The target was a glutaredoxin domain-containing protein from the yeast family Saccharomycetaceae. Its site, formed by helices and adjoining loops, combined a hydrophobic patch, several lysines and an acidic stretch near the C-terminus.

Target sequence: MVSQETINRVKEMINEKEIFIASKTYCPYCFSTIKTLFEELKVPKSKALVLQLNEMDDGADIQEALFEINGQKTVPNIYINGKHIGGNSQLQDLKESGELDDLLEPIME

The starting binder was an antibody Fv: VH: QVQLQESGPGLVKPSETLSLTCTVSGFSFSLLGLHWVRQAPGKGLEWLGVIEYDEDTDYNTPFTSRLTISVDTSKNQFSLKLSSVTAADTAVYYCARGFLLRLQHWGQGTLVTVSS VL: EIVLTQSPDFQSVTPKEKVTITCRASQSVSSSLHWYQQKPDQSPKLLIKHGSKLLSGIPSRFSGSGSGTDFTLTINSLEAEDAATYYCQQSRSSPATFGQGTKLEIK

Numbering runs sequentially along each chain. Binder residues carry the prefix VH or VL, and unprefixed residues belong to the target. All structures and outcomes were computed, so each verdict describes a predicted interface that no experiment has tested.

In the starting model, VH F99 lay against D101, L104, E105 and M108, while VH L31 and VH L32 also met M108. VH D54 and VH D56 formed salt bridges with K42. Along the acidic stretch, VH R102 paired with E105, VL K49 and VL K53 with D102, and VL R92 with E96. This design was the first incumbent, the best so far, against which the next variant was judged.

## Variant 1

VH L31D, VH E52Y and VH Q104K were introduced together, and the modelled interface improved. VH D31 kept the leucine's packing against P44 and M108 and its backbone hydrogen bond to M108. VH Y52 rested on K42 as the glutamate had, and VH K104, like the glutamine, only grazed E105.

Nearby, VH S30 reached E109 and VH L100 reached K42, while VH Y53 lost its contact with M108 and its hydrogen bond to the K42 backbone. An aromatic ring may suit the long hydrocarbon stem of K42, but no single mutation could be credited. All three were carried forward.

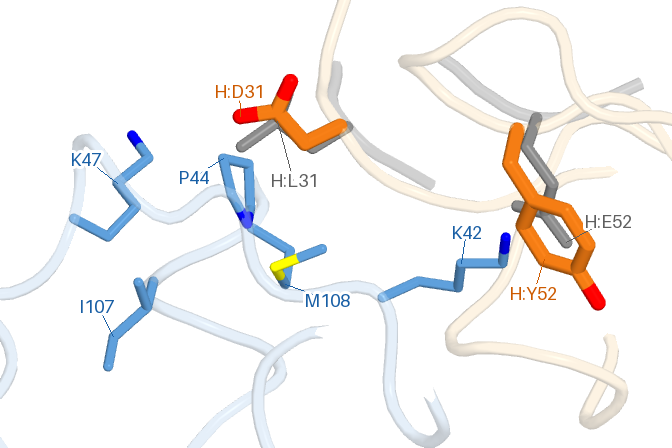
VH L31D and VH E52Y near K42, P44 and M108, with old side chains gray, new ones orange and target residues blue. Only one of the repeated predictions is pictured each time, with dashes for its possible hydrogen bonds; only those that persist from model to model count as bonds in the text.

## Variant 2

With VH L34K alone, the modelled interface improved greatly. Neither leucine nor lysine made a steady target contact from this CDR-H1 position, so contacts did not explain the gain. The lysine may have altered loop conformation or made the binder's charge more complementary to the acidic site. This variant became the incumbent.

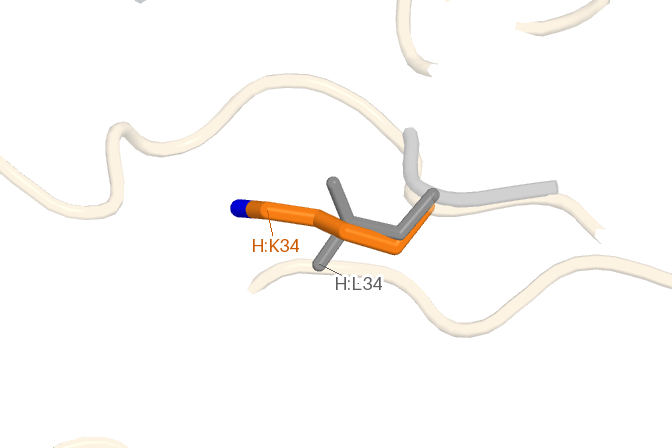
VH L34K, with no target residue near enough to be drawn.

## Variant 3

Combining VH L32I, VH Y52L and VL K53S made the modelled interface deteriorate sharply. VH I32 still met E109 but no longer covered M108, and VL S53 lost the salt bridge to D102. VH L52 stayed against K42, while VH Y53 regained its hydrogen bond there and left V43. The lost hydrophobic contact and charge pair were both plausible causes. The incumbent stood.

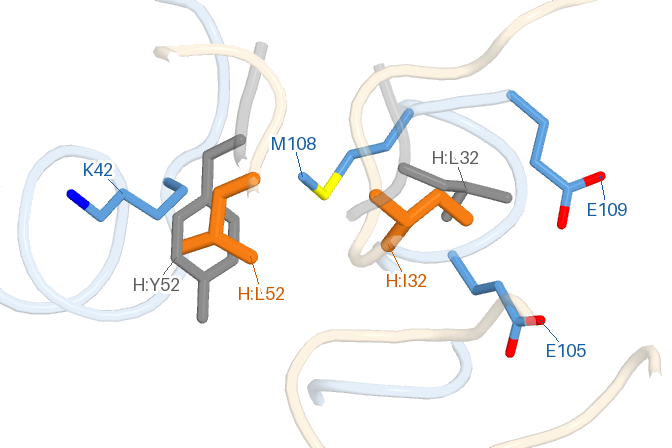
VH L32I and VH Y52L with K42, E105, M108 and E109.

## Variant 4

The next variant carried VH G33A, VH L100G and VL S91A, and its modelled interface improved. Neither alanine position had a steady target contact before or after, and VH G100 gave up the leucine's packing against L41 and K42. Elsewhere, VH D56 settled against K42 and VL H50 lost contact with D101.

These changes offered no clear explanation, although glycine may have let CDR-H3 adopt a more favorable shape. All three mutations entered the incumbent.

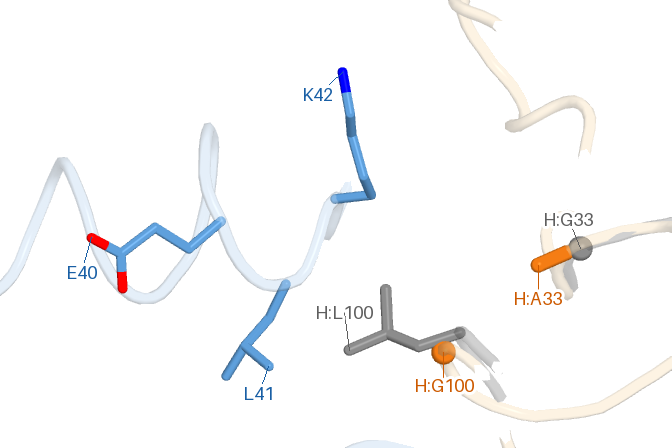
VH L100G and VH G33A beside E40, L41 and K42.

## Variant 5

VH K104R left the modelled interface essentially unchanged. In the incumbent, VH K104 had by now formed a salt bridge with E105, whereas arginine only brushed that residue. This suggested that the bridge was dispensable, at least while the position remained positive. Lysine was retained.

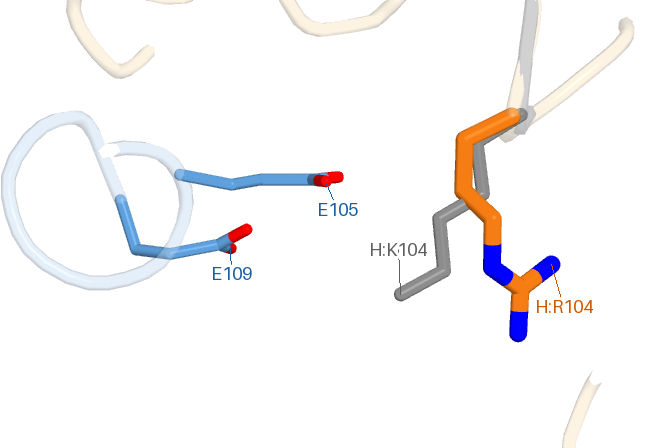
VH K104R near E105 and E109.

## Variant 6

Together, VH D31I, VH D54N and VL S31K made little difference to the modelled interface. VH I31 preserved the contacts with P44 and M108, including the backbone hydrogen bond, which requires no particular side chain. VH N54 lost the salt bridge to K42, and VL K31 stayed against S97 but lost the hydrogen bonds to the backbone of E96, S97 and G98.

Either those bonds contributed little, or the more positive charge compensated near an acidic surface. The mutations were not kept.

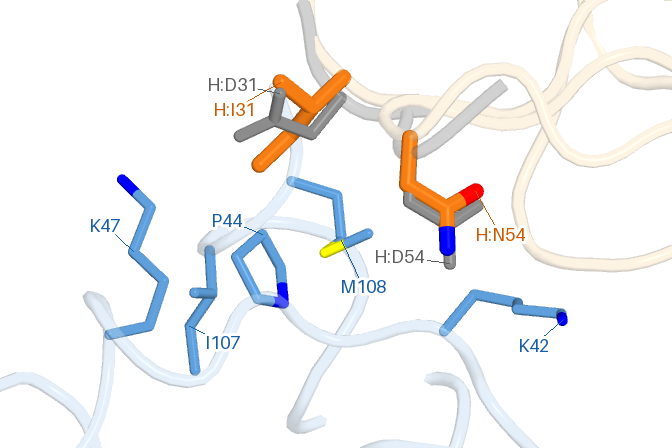
VH D31I and VH D54N with K42, P44 and M108.

## Variant 7

When VH S30H, VH Y52Q and VH Y53F were combined, the modelled interface deteriorated. VH Q52 and VH F53 kept the tyrosines' contacts, but VH H30 lost the serine's contact with E109. CDR-H1 appeared to shift: VH D31 exchanged its P44 packing and M108 hydrogen bond for a salt bridge with K47. New contacts to E109 from VH S28 and VH K104 apparently did not compensate, and the incumbent remained.

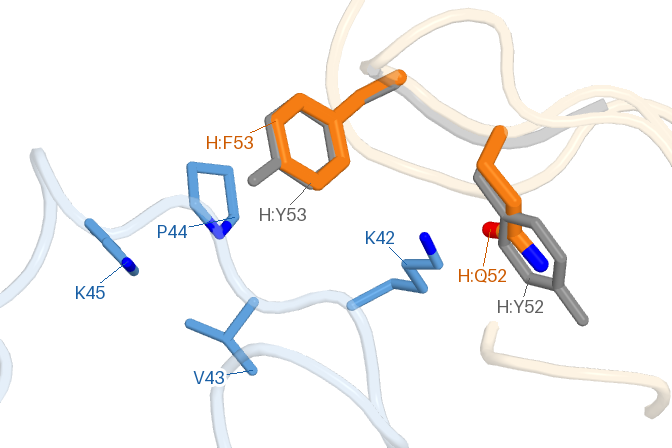
VH Y53F and VH Y52Q beside K42, V43, P44 and K45.

## Variant 8

VH Y53F was then made alone, and the modelled interface held level. Phenylalanine lay against K42, V43 and P44 just as tyrosine had, so the hydroxyl seemed unnecessary. The previous deterioration therefore probably involved VH S30H or VH Y52Q. The incumbent kept its tyrosine.

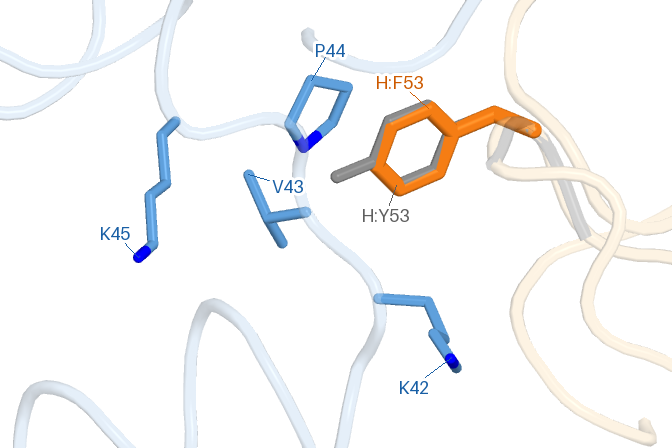
VH Y53F with K42, V43, P44 and K45.

## Variant 9

VH Y52W was paired with VL S30G and VL S31G, and the modelled interface deteriorated. Tryptophan still rested on K42, although VH D56 no longer packed there. The glycines only skimmed E96, losing the hydrogen bonds from VL S30 to E96 and from VL S31 to the backbone of E96, S97 and G98. A looser CDR-L1 or crowding by tryptophan could have been responsible. The variant was set aside.

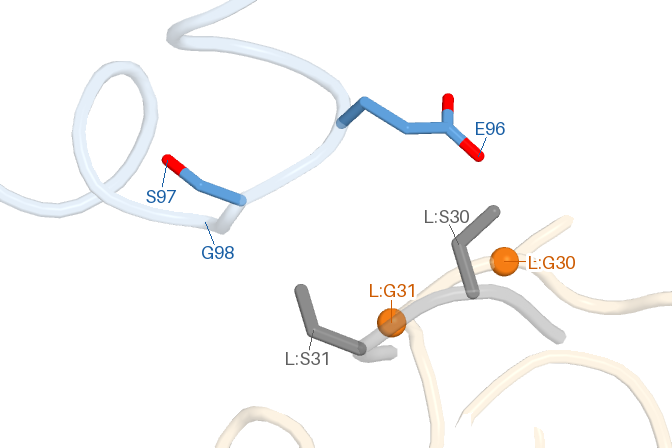
VL S31G and VL S30G near E96, S97 and G98.

## Variant 10

After VH L32F, VH Y52Q and VH D54T, the modelled interface deteriorated severely. No reliable pose emerged, so new contacts could not be assigned. In the incumbent, VH L32 covered M108 and E109, while VH Y52 and VH D54 held K42. Disturbing both regions at once may have been too much, and none of the mutations was retained.

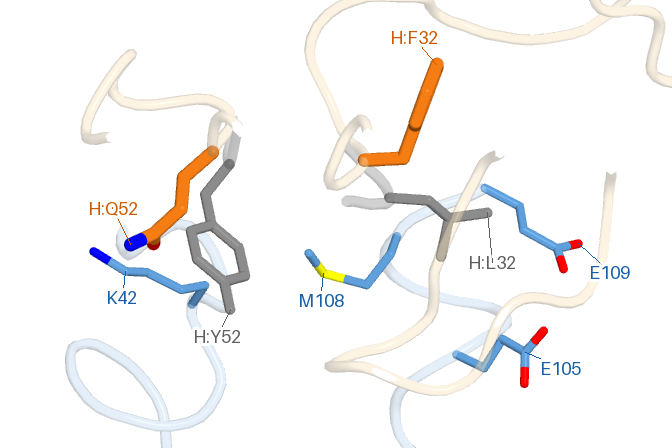
VH L32F and VH Y52Q overlaid on the incumbent's pose, with K42, E105, M108 and E109.

## Variant 11

VH S30D, VH Y53F and VH F99N brought a large deterioration in the modelled interface, and the binder could not be placed with confidence. VH F99 had spanned L41, D101, L104, E105 and M108, a surface that a small, polar asparagine would cover poorly. VH S30D also put a negative charge where serine had touched E109. Because VH Y53F alone was neutral, suspicion fell on these two mutations. The incumbent was unchanged.

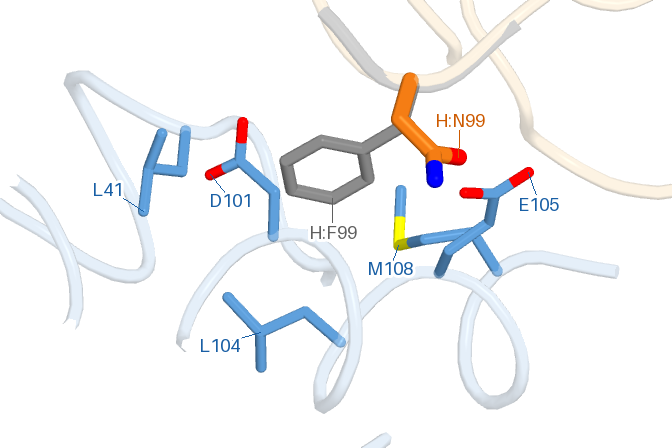
VH F99N superimposed on the incumbent's pose among L41, D101, L104, E105 and M108.

## Variant 12

With VH L32I, VH D56Q and VH K104Y, the modelled interface deteriorated markedly. VH I32 left E109 and scarcely reached M108, VH Q56 replaced the K42 salt bridge with a hydrogen bond, and VH Y104 lost the bridge to E105. The hydrogen bond from VH D31 to M108 also disappeared, although new salt bridges formed elsewhere.

Both variants containing VH L32I thus lost packing on M108, suggesting that isoleucine's branching near the backbone fitted poorly, though the mutation was never isolated. This variant was discarded.

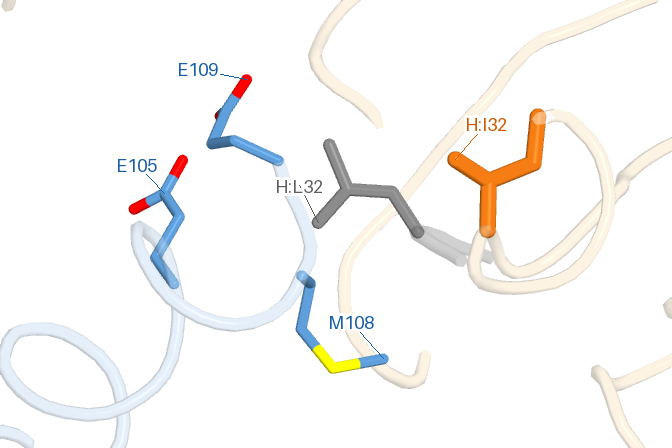
VH L32I beside E105, M108 and E109.

## Variant 13

Two reversions, VH K34L and VH Y52E, accompanied VH K104R. The modelled interface deteriorated steeply, leaving no dependable pose to inspect. VH K104R alone had been neutral, whereas VH L34K alone had helped greatly. Losing VH K34 was therefore the likeliest cause, perhaps compounded by removing the ring against K42. The incumbent stayed.

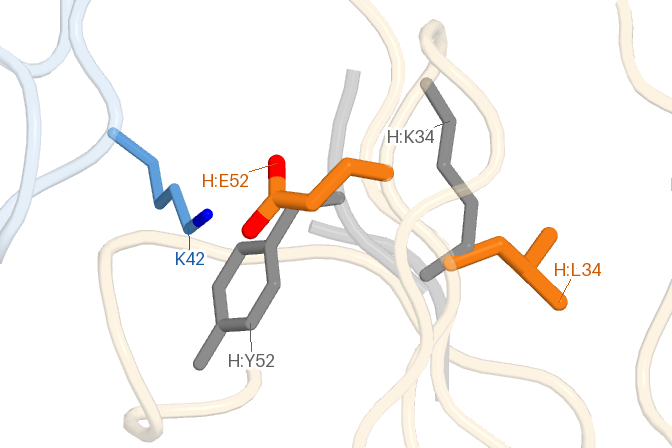
VH Y52E and VH K34L placed on the incumbent's pose, with K42.

## Variant 14

Under VL S30H, the modelled interface neither improved nor deteriorated appreciably. Histidine kept the hydrogen bond to E96 and added packing against it, suggesting room for a larger polar residue but no clear benefit. Serine was kept.

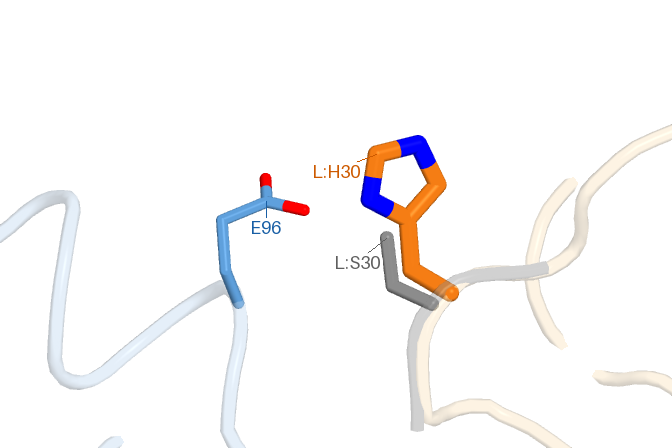
VL S30H next to E96.

## Variant 15

VH Y52K, VH D56T and VL K49N caused the modelled interface to deteriorate greatly. VH T56 and VL N49 lost the salt bridges to K42 and D102, respectively, although VH R102 gained one with D102. VH K52 still lay against K42, bringing like charges together just as a neighboring acid was removed. Poorer charge complementarity was the probable explanation, and the variant was dropped.

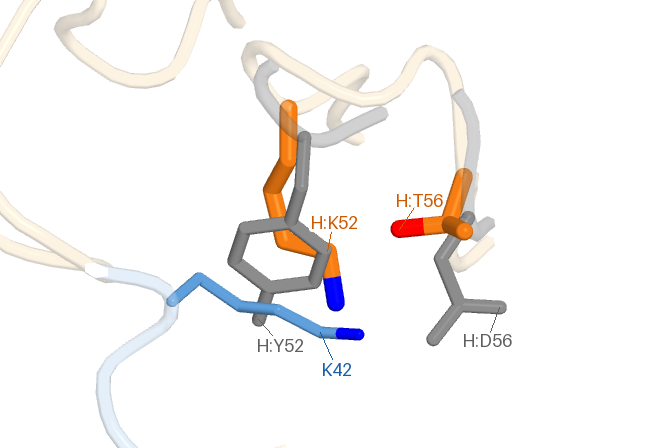
VH D56T and VH Y52K around K42.

## What the predictions favored

The best design was variant 4, whose modelled interface was confidently predicted and greatly improved over the start. It carried VH L31D, VH G33A, VH L34K, VH E52Y, VH L100G, VH Q104K and VL S91A.

Final sequence: VH: QVQLQESGPGLVKPSETLSLTCTVSGFSFSDLAKHWVRQAPGKGLEWLGVIYYDEDTDYNTPFTSRLTISVDTSKNQFSLKLSSVTAADTAVYYCARGFGLRLKHWGQGTLVTVSS VL: EIVLTQSPDFQSVTPKEKVTITCRASQSVSSSLHWYQQKPDQSPKLLIKHGSKLLSGIPSRFSGSGSGTDFTLTINSLEAEDAATYYCQQARSSPATFGQGTKLEIK

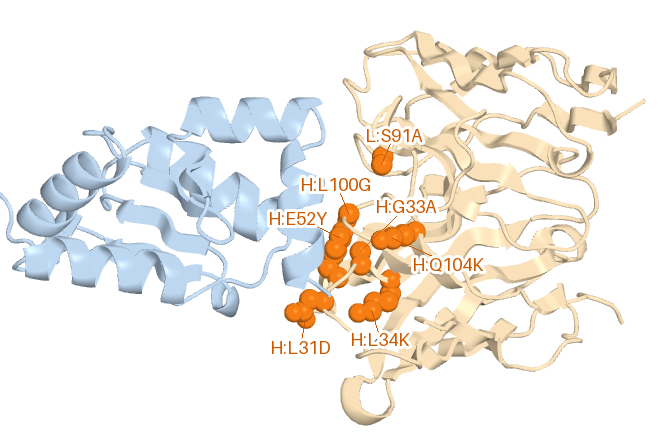
The final complex, with the target pale blue, the binder pale orange and side chains that differ from the start as orange spheres.

The predictions favored a hydrophobic center, with an aromatic ring at VH 99 over L104 and M108 and leucine at VH 32 beside it. Around K42, they favored tyrosine at VH 52, tyrosine or phenylalanine at VH 53, and an acid at VH 56. The acidic stretch was matched by positive side chains at VH 102, VH 104, VL 49, VL 53 and VL 92, with polar residues at VL 30 and VL 31. Lysine at VH 34 gave the only gain traced to a single mutation, despite making no steady target contact. VH 31 tolerated varied side chains, and VH 100 needed none.

The changes to avoid, inferred mostly from combined mutations, were reverting VH K34, reshaping VH L32, making VH 99 small and polar, stripping VL 30 and VL 31 to glycine, placing positive charge against K42, and removing the lysines that paired with D102.